Biochemist: The target is an RES family NAD+ phosphorylase from Geoalkalibacter: MQVYRIARAQFARDLSGEGAALFGGRWNPRGEPLLYCANSTALAALEVLVHIDASLGLPKLARVTIEVPDEWIDPRAPIFFADERQCLRHGTNWLRSGESLCLKVLSATLPPVATDSFNLLINPAHPAFAAIHLLDARAFEFDSRLF

The starting antibody Fv is: VH: DVQLQESGPSLVKPSQTLSLTCSVTGDTIKKKAWSWIRKFPGNRLEYMGYVLSDKLNGYNPSLKSRISITRDTSKNQYYLDLNSVTTEDTATYYCANWPLRYWGQGTLVTVSA VL: DIVLTQSPATLSVTPGNSVSLSCRASQSVYSYLHWYQQKSHESPRLLIKAASTLASGIPSRFSGSGSGTDFTLSINSVETEDFGMYFCQQYYSALHTFGGGTKLEIK

The predicted pose of the binder on its target:
């Protein structure tokens, strides 16, 4: 399965999840790395777009394509919590359990009925992380009409 | 509840292969990583390695030429083989899950002529 | 190899006093550090998960702090049952490593 990130160009090839460890995220606490990916370029772009302030200048971005072997991806439906505190508790427990490489979650940027669009959270500390391949990292620009 | 139990010989002669079995109950060993650890008489713990699948394993570099960790998913067991043992391999051997939440009871293995 | 250095090697304490045990990592392990207690002839017991989270069934007199490279296990008002070995363990790398241990003994 191919998954995608839109990242700052200078960090595009860094799959460590250290950026998420520095600040924490919806699914990981500060101090615990997590790699956030989406199952489509469009969703990956939307996840970044909701945080862009174009008046501050647009950052240099790259689209990162990652191959995750299907055997490490649970075929069950993505999970959803409306409450960010529940997302953080679940993600923290999942990370610390070490039981799986990936967790499928719905995006907070879309209605929960959009189950065909999901984020794939990847635990960099899981030993199956060695099976993940960086396929490509290319310059990415938003269409100017989005601003 | 996950339970792990070590089994195998308590005495092994120098230059032989130390072979241990870990039997896992309460969960499947498939798609999860499983570990071997040993404790030396001086209370030093050493992580020996893990097995996740037939092609995904990792070994402590100090043991890499002598160690093999394998599994049998049909028996829900995984194994330690340590080749060419010396008296310095005398230790209590533990099986545990990755990342070391559940531990077996440990088995003392003495390497002696 | 991520090296964990524990200090002191031995700590003598009178029951009722509080102690702190140190673990220092050779590189950042973020919060991916566990603390274990091991009494004679027993398997290691998980005390603290992920640097600071108390494991289930562990008394509240135990606490953990730190991140990155410097970690501390604190025992408030040591009880006689607390004597034994204490180990830190990193799980940031799939090849885990342990500290050399701290022996907590009666003074």
């Amino acid at each position: 399965m191919q998954v995608y990130r839109i990242a700052r160009a200078q960090f595009a090839r860094d799959l460590s999840g250290e950026g998420a460890a520095l600040f924490g995220g919806r699914w990981n606490p500060r101090g615990e790395p997590l790699l956030y990916c989406a199952n489509s370029t469009a969703l990956a772009a939307l996840e970044v777009l909701v945080h862009i302030d174009a008046s501050l200048g647009l950052p240099k971005l790259a689209r990162v394509t990652i191959e995750v072997p299907d055997e490490w991806i649970d075929p069950r439906a993505p999970i959803f919590f409306a409450d960010e505190r529940q997302c953080l508790r679940h993600g923290t427990n999942w990370l610390r359990s070490g039981e799986s490489l990936c967790l499928k979650v719905l995006s907070a940027t879309l209605p929960p009925v959009a189950t065909d669009s999901f984020n794939l959270l990847i635990n960099p500390a899981h030993p199956a992380f060695a099976a993940i391949h960086l396929l490509d990292a290319r310059a990415f620009e938003f269409d100017s009409r989005l601003f | 509840d996950v339970q792990l139990q070590e089994s195998g010989p308590s005495l092994v002669k120098p230059s032989q292969t130390l072979s241990l079995t870990c039997s896992v109950t309460g969960d499947t060993i498939k798609k999860k990583a499983w570990s071997w650890i040993r404790k030396f008489p001086g209370n030093r713990l050493e992580y020996m390695g893990y097995v996740l699948s037939d092609k995904l394993n990792g070994y402590n570099p100090s043991l890499k030429s002598r160690i093999s960790i394998t599994r049998d998913t049909s028996k829900n067991q995984y194994y330690l083989d340590l080749n060419s043992v010396t008296t310095e391999d005398t230790a209590t051997y533990y099986c545990a899950n990755w990342p070391l939440r559940y531990w077996g009871q440990g088995t003392l293995v003495t390497v002696s002529a | 190899d991520i090296v964990l250095t524990q200090s002191p090697a031995t700590l003598s304490v009178t029951p009722g006093n509080s102690v702190s045990l140190s673990c220092r990592a050779s590189q950042s392990v973020y919060s991916y550090l566990h603390w274990y207690q091991q009494k004679s002839h027993e398997s290691p017991r998980l005390l603290i998960k992920a640097a600071s989270t108390l494991a289930s069934g562990i008394p509240s007199r135990f606490s953990g702090s730190g991140s990155g490279t410097d970690f501390t296990l604190s025992i408030n008002s040591v009880e006689t049952e607390d004597f034994g070995m204490y180990f830190c363990q990193q799980y940031y790398s799939a090849l885990h490593t342990f500290g050399g241990g701290t022996k907590l003994e009666i003074k």

How does it sit?

Structural biologist: Structures and binding outcomes here are all computed, with no experimental measurements. Numbering is sequential along each chain; H: marks heavy, L: light, and target residues have no prefix. H:K31, H:Y50, H:L52, H:L56 and H:W98 cover a largely nonpolar patch around W72, P127 and A128. The light chain's CDR-L1 lies against the G31–P33 loop and reaches E18, while CDR-L2 meets R96.

Biochemist: What does the candidate H:T28S+H:A33V+L:A94G do?

Structural biologist: It is predicted to be damaging. In CDR-H1, position 28 stays off the target, while valine at 33 presses on P127, which alanine only grazed. L:G94 gives up its P127 contact. L:Y91 gains a hydrogen bond to R96's backbone, but CDR-L1 loses contacts with E18, A21 and G31. No single edit can be blamed.

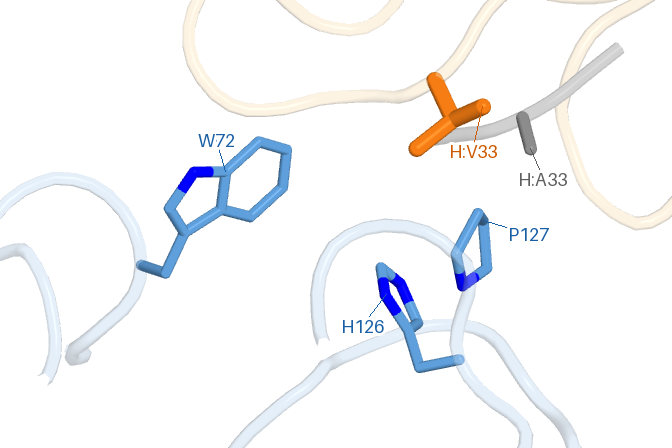
H:A33V beside W72, H126 and P127, with the old side chain gray, the new orange and target residues blue. Only one of the repeated predictions is pictured each time, with dashes for its possible hydrogen bonds; the text follows the consensus of the predictions, so the two can differ.

Biochemist: And H:L52V alone?

Structural biologist: That is predicted to be severely damaging. The CDR-H2 leucine spans W72, P127 and A128; with valine, no reliable pose emerges. The shorter side chain may fill that space poorly in this parent.

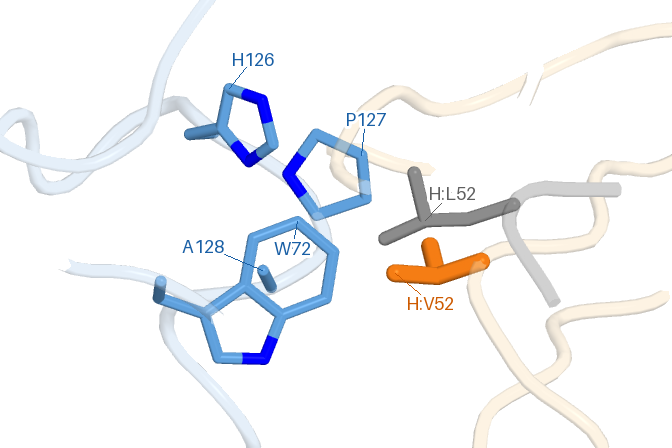
H:L52V with W72, H126, P127 and A128.

Biochemist: What about H:Y50F+H:W98L+L:Y32F?

Structural biologist: The combination is predicted to be very damaging, leaving the placement uncertain. In the parent, H:Y50 rests on P127, H:W98 covers G98 and A125–P127, and L:Y32 hydrogen-bonds to P33's backbone. Two hydroxyls and a broad ring go together, so their costs cannot be separated.

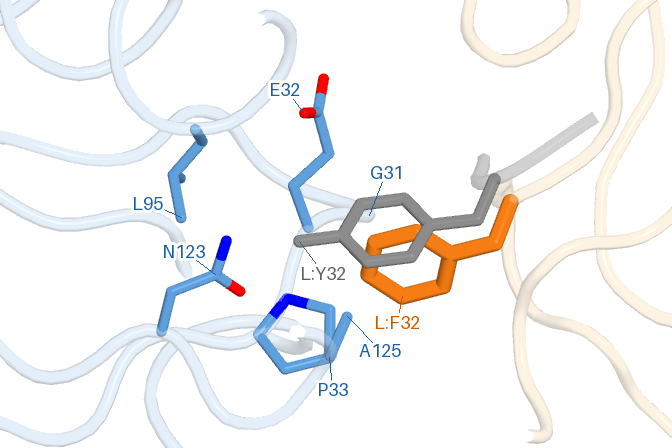
L:Y32F laid onto the parent's pose, near E32, P33 and A125.

Biochemist: How does H:L56G fare?

Structural biologist: It is predicted to be strongly damaging. This CDR-H2 leucine lies against W72 and A128, and the glycine candidate has no convincing pose. Glycine probably both removes hydrophobic cover and loosens the loop.

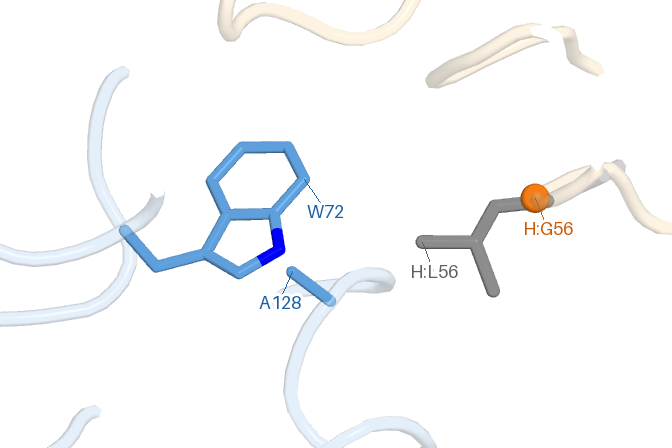
H:L56G beside W72 and A128.

Biochemist: And H:L52I+H:L100A+L:S93G?

Structural biologist: This too is predicted to be severely damaging, with no dependable placement. Only H:L52 has steady target contacts in the parent. Isoleucine's branching might fit differently against W72 and P127, but the other edits could also disturb CDR-H3 and CDR-L3.

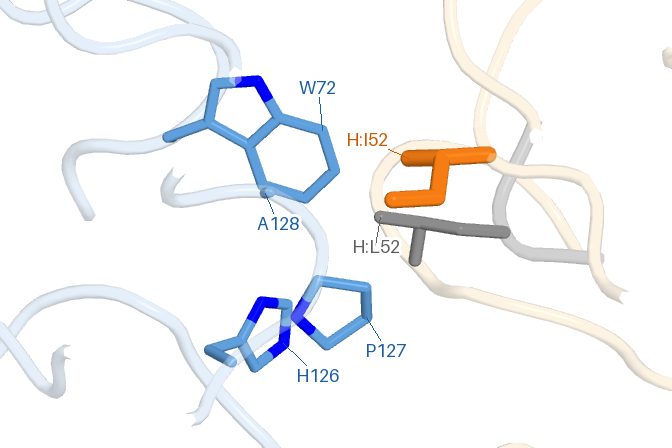
H:L52I with W72, H126, P127 and A128.

Biochemist: What happens with H:K31G+H:L52V+H:W98H?

Structural biologist: It is predicted to be advantageous and becomes the parent. The pose shifts. H:G31 trades lysine's W72 contact for a backbone hydrogen bond to E71, which also gains packing from H:K30 and a salt bridge from framework H:R71. H:V52 keeps leucine's partners, H:H98 retains only P127, and H:L56 reaches A130. L:Y30 lets go of E18 and A21. Since valine alone was damaging, its fit apparently depends on the accompanying edits, though neither can be credited individually.

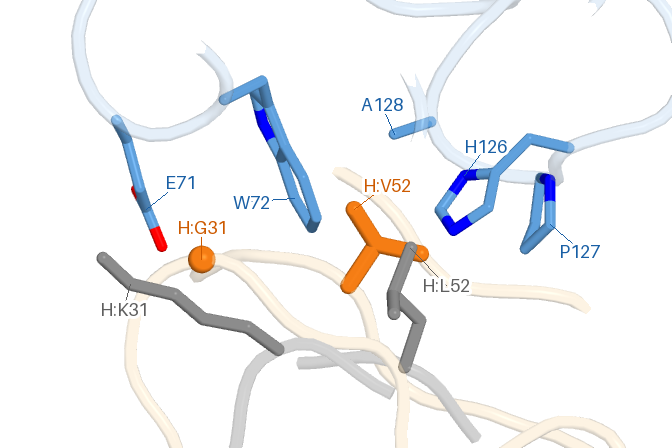
H:L52V and H:K31G with E71, W72, P127 and A128.

Biochemist: What does L:Y91F do to this parent?

Structural biologist: It is predicted to be damaging. The CDR-L3 ring still lies against R96, but its hydrogen bond to that residue's backbone disappears with the hydroxyl, the likely reason for the cost.

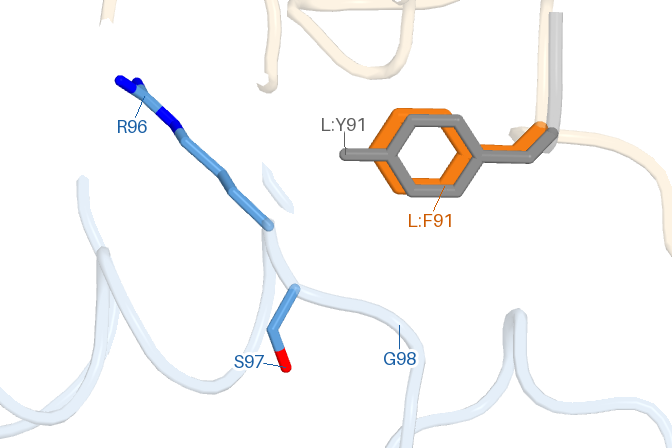
L:Y91F beside R96, S97 and G98.

Biochemist: And L:A50K?

Structural biologist: That edit is predicted to be highly damaging. Alanine in CDR-L2 sits against R96, and lysine yields no trustworthy pose. A long, positive side chain would plausibly crowd and repel the arginine.

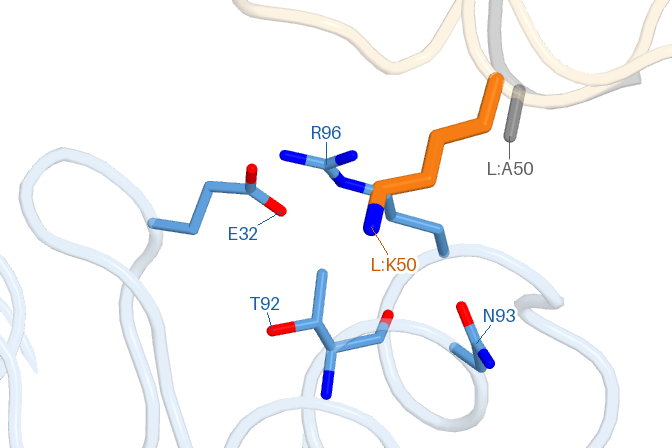
L:A50K laid onto the parent's pose, near E32, N93 and R96.

Biochemist: How about L:A94G by itself?

Structural biologist: It is predicted to be tolerated, with no real change, so the parent stays. CDR-L3 loses a methyl contact with P127, which appears dispensable here.

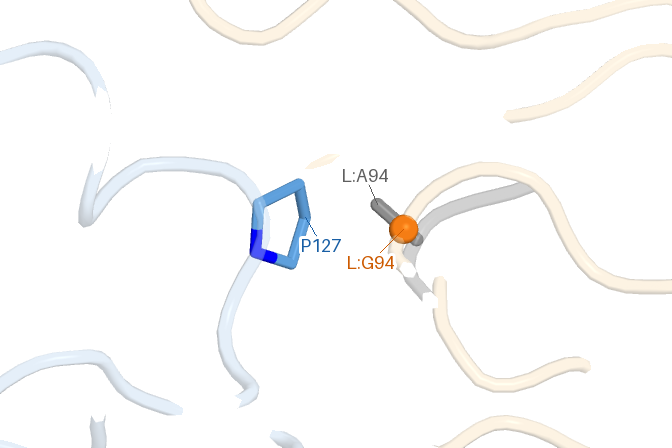
L:A94G beside P127.

Biochemist: And H:Y50V?

Structural biologist: Also predicted to be tolerated, without a gain worth carrying forward. Tyrosine leans on P127, whereas valine only brushes it, so the CDR-H2 ring seems unnecessary.

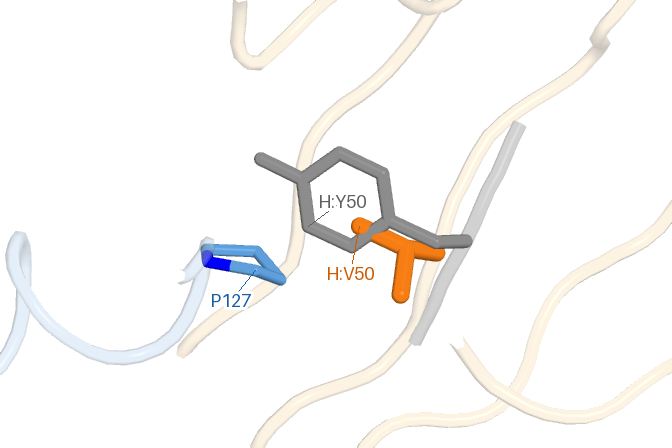
H:Y50V beside P127.

Biochemist: What comes of L:H96N?

Structural biologist: It is predicted to be advantageous and is carried forward. Neither histidine nor asparagine at this CDR-L3 position steadily touches the target, so contacts do not explain the gain.

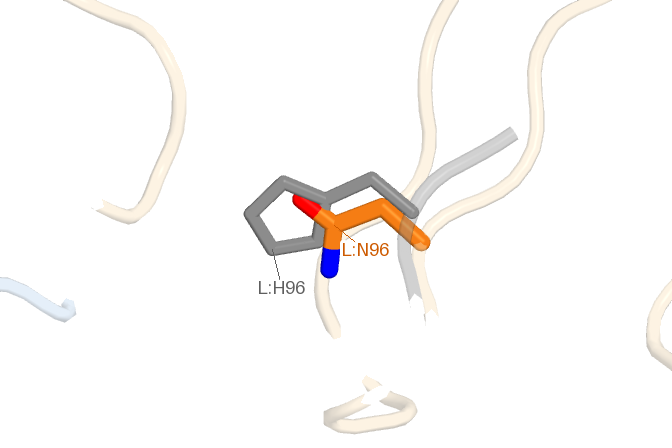
L:H96N, with no target residue close enough to draw.

Biochemist: What about H:G31A?

Structural biologist: Alanine is predicted to be tolerated, about level with the parent, which stays. It meets W72 in place of glycine's backbone hydrogen bond to E71, and H:K30 also leaves E71. The new nonpolar contact may offset those losses.

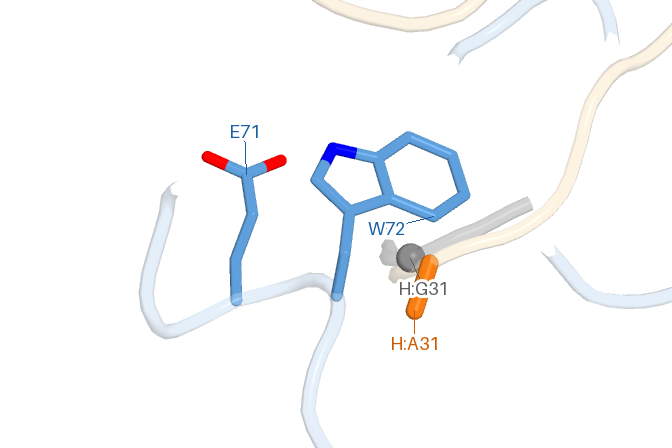
H:G31A with E71 and W72.

Biochemist: And H:Y50E?

Structural biologist: This one is predicted to be severely damaging. Tyrosine's contact with P127 gives way to an unresolved placement. Since valine is tolerated, the likelier problem is putting a charge beside the nonpolar proline, rather than losing the ring.

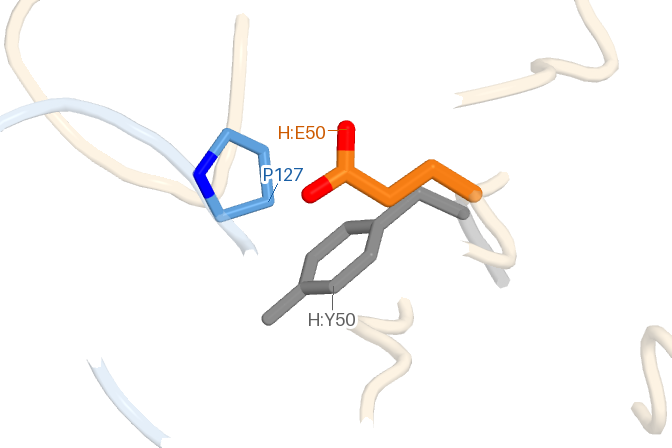
H:Y50E laid onto the parent's pose, beside P127.

Biochemist: How does L:Y92K fare?

Structural biologist: It is predicted to be advantageous, giving a new parent. Both side chains in this CDR-L3 position merely skim A125. Lysine might suit the nearby acidic E18, but no salt bridge appears, so the gain remains unexplained.

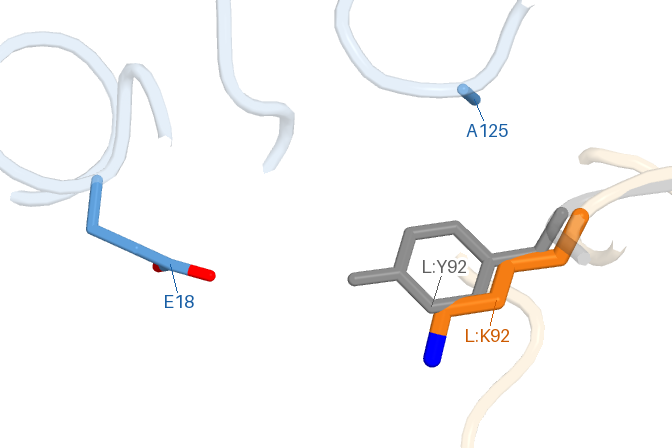
L:Y92K with E18 and A125.

Biochemist: What about H:A33Y?

Structural biologist: It is predicted to be very damaging. Tyrosine touches P127 as alanine now does, but H:H98 loses P127 and L:Y32 stops packing against E32. The bulky ring probably pushes neighboring contacts apart.

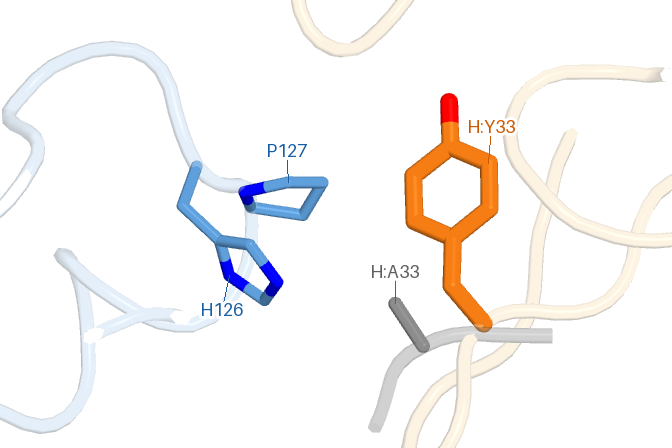
H:A33Y beside H126 and P127.

Biochemist: And H:G31K+H:N97L+L:Y30G?

Structural biologist: Together they are predicted to be damaging. H:K31 lies against E71 and W72, but glycine's hydrogen bond, H:K30's packing and H:R71's salt bridge to E71 all go. In CDR-H3, leucine cannot make H:N97's hydrogen bond to E99, and H:P99 loses that glutamate too. L:G30 gives up tyrosine's contacts with E32 and P33. Any of these losses could contribute.

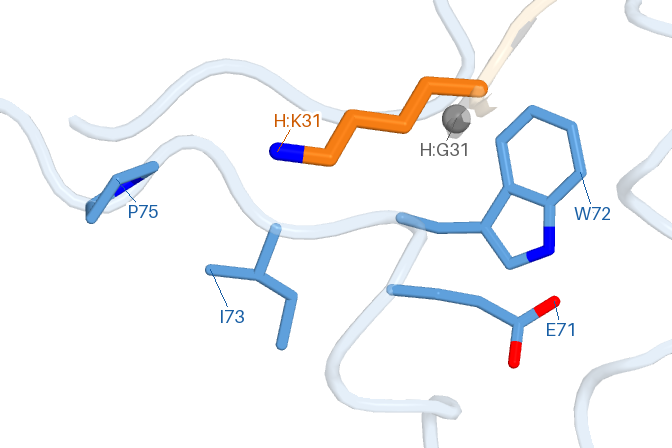
H:G31K with E71, W72, I73 and P75.

Biochemist: Which design comes out best?

Structural biologist: The one carrying H:K31G+H:L52V+H:W98H+L:Y92K+L:H96N, with a confidently modelled interface and far better predicted binding than the start: VH: DVQLQESGPSLVKPSQTLSLTCSVTGDTIKGKAWSWIRKFPGNRLEYMGYVVSDKLNGYNPSLKSRISITRDTSKNQYYLDLNSVTTEDTATYYCANHPLRYWGQGTLVTVSA VL: DIVLTQSPATLSVTPGNSVSLSCRASQSVYSYLHWYQQKSHESPRLLIKAASTLASGIPSRFSGSGSGTDFTLSINSVETEDFGMYFCQQYKSALNTFGGGTKLEIK

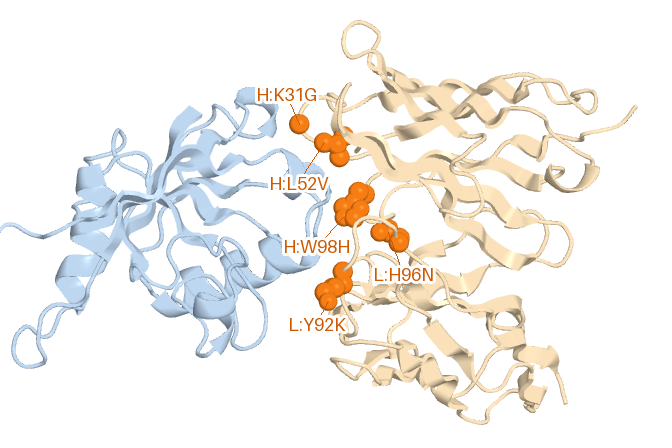
The final complex, with the target pale blue, the binder pale orange and side chains that differ from the start as orange spheres.

Biochemist: What does this target want from a binder?

Structural biologist: The predictions favor a snug nonpolar center with polar contacts around it. Around W72, P127 and the adjoining helical alanines, that means small H:A33, uncharged tyrosine or valine at H:50, and aliphatic H:V52 and H:L56. Valine at H:52 is favored only in the company of H:G31 and H:H98, and H:31 also accepts alanine.

In the best model, E71 pairs with H:R71, E99 with H:N97 and H:R101, and the E32–P33 loop with L:Y30 and L:Y32, though none of these is tested alone. R96 favors small L:A50 and the hydroxyl of L:Y91. L:K92 and L:N96 help for reasons the contacts do not show.

The predictions argue against bulk at H:33, negative charge at H:50, lysine at L:50, and removing either the H:L56 side chain or the L:Y91 hydroxyl.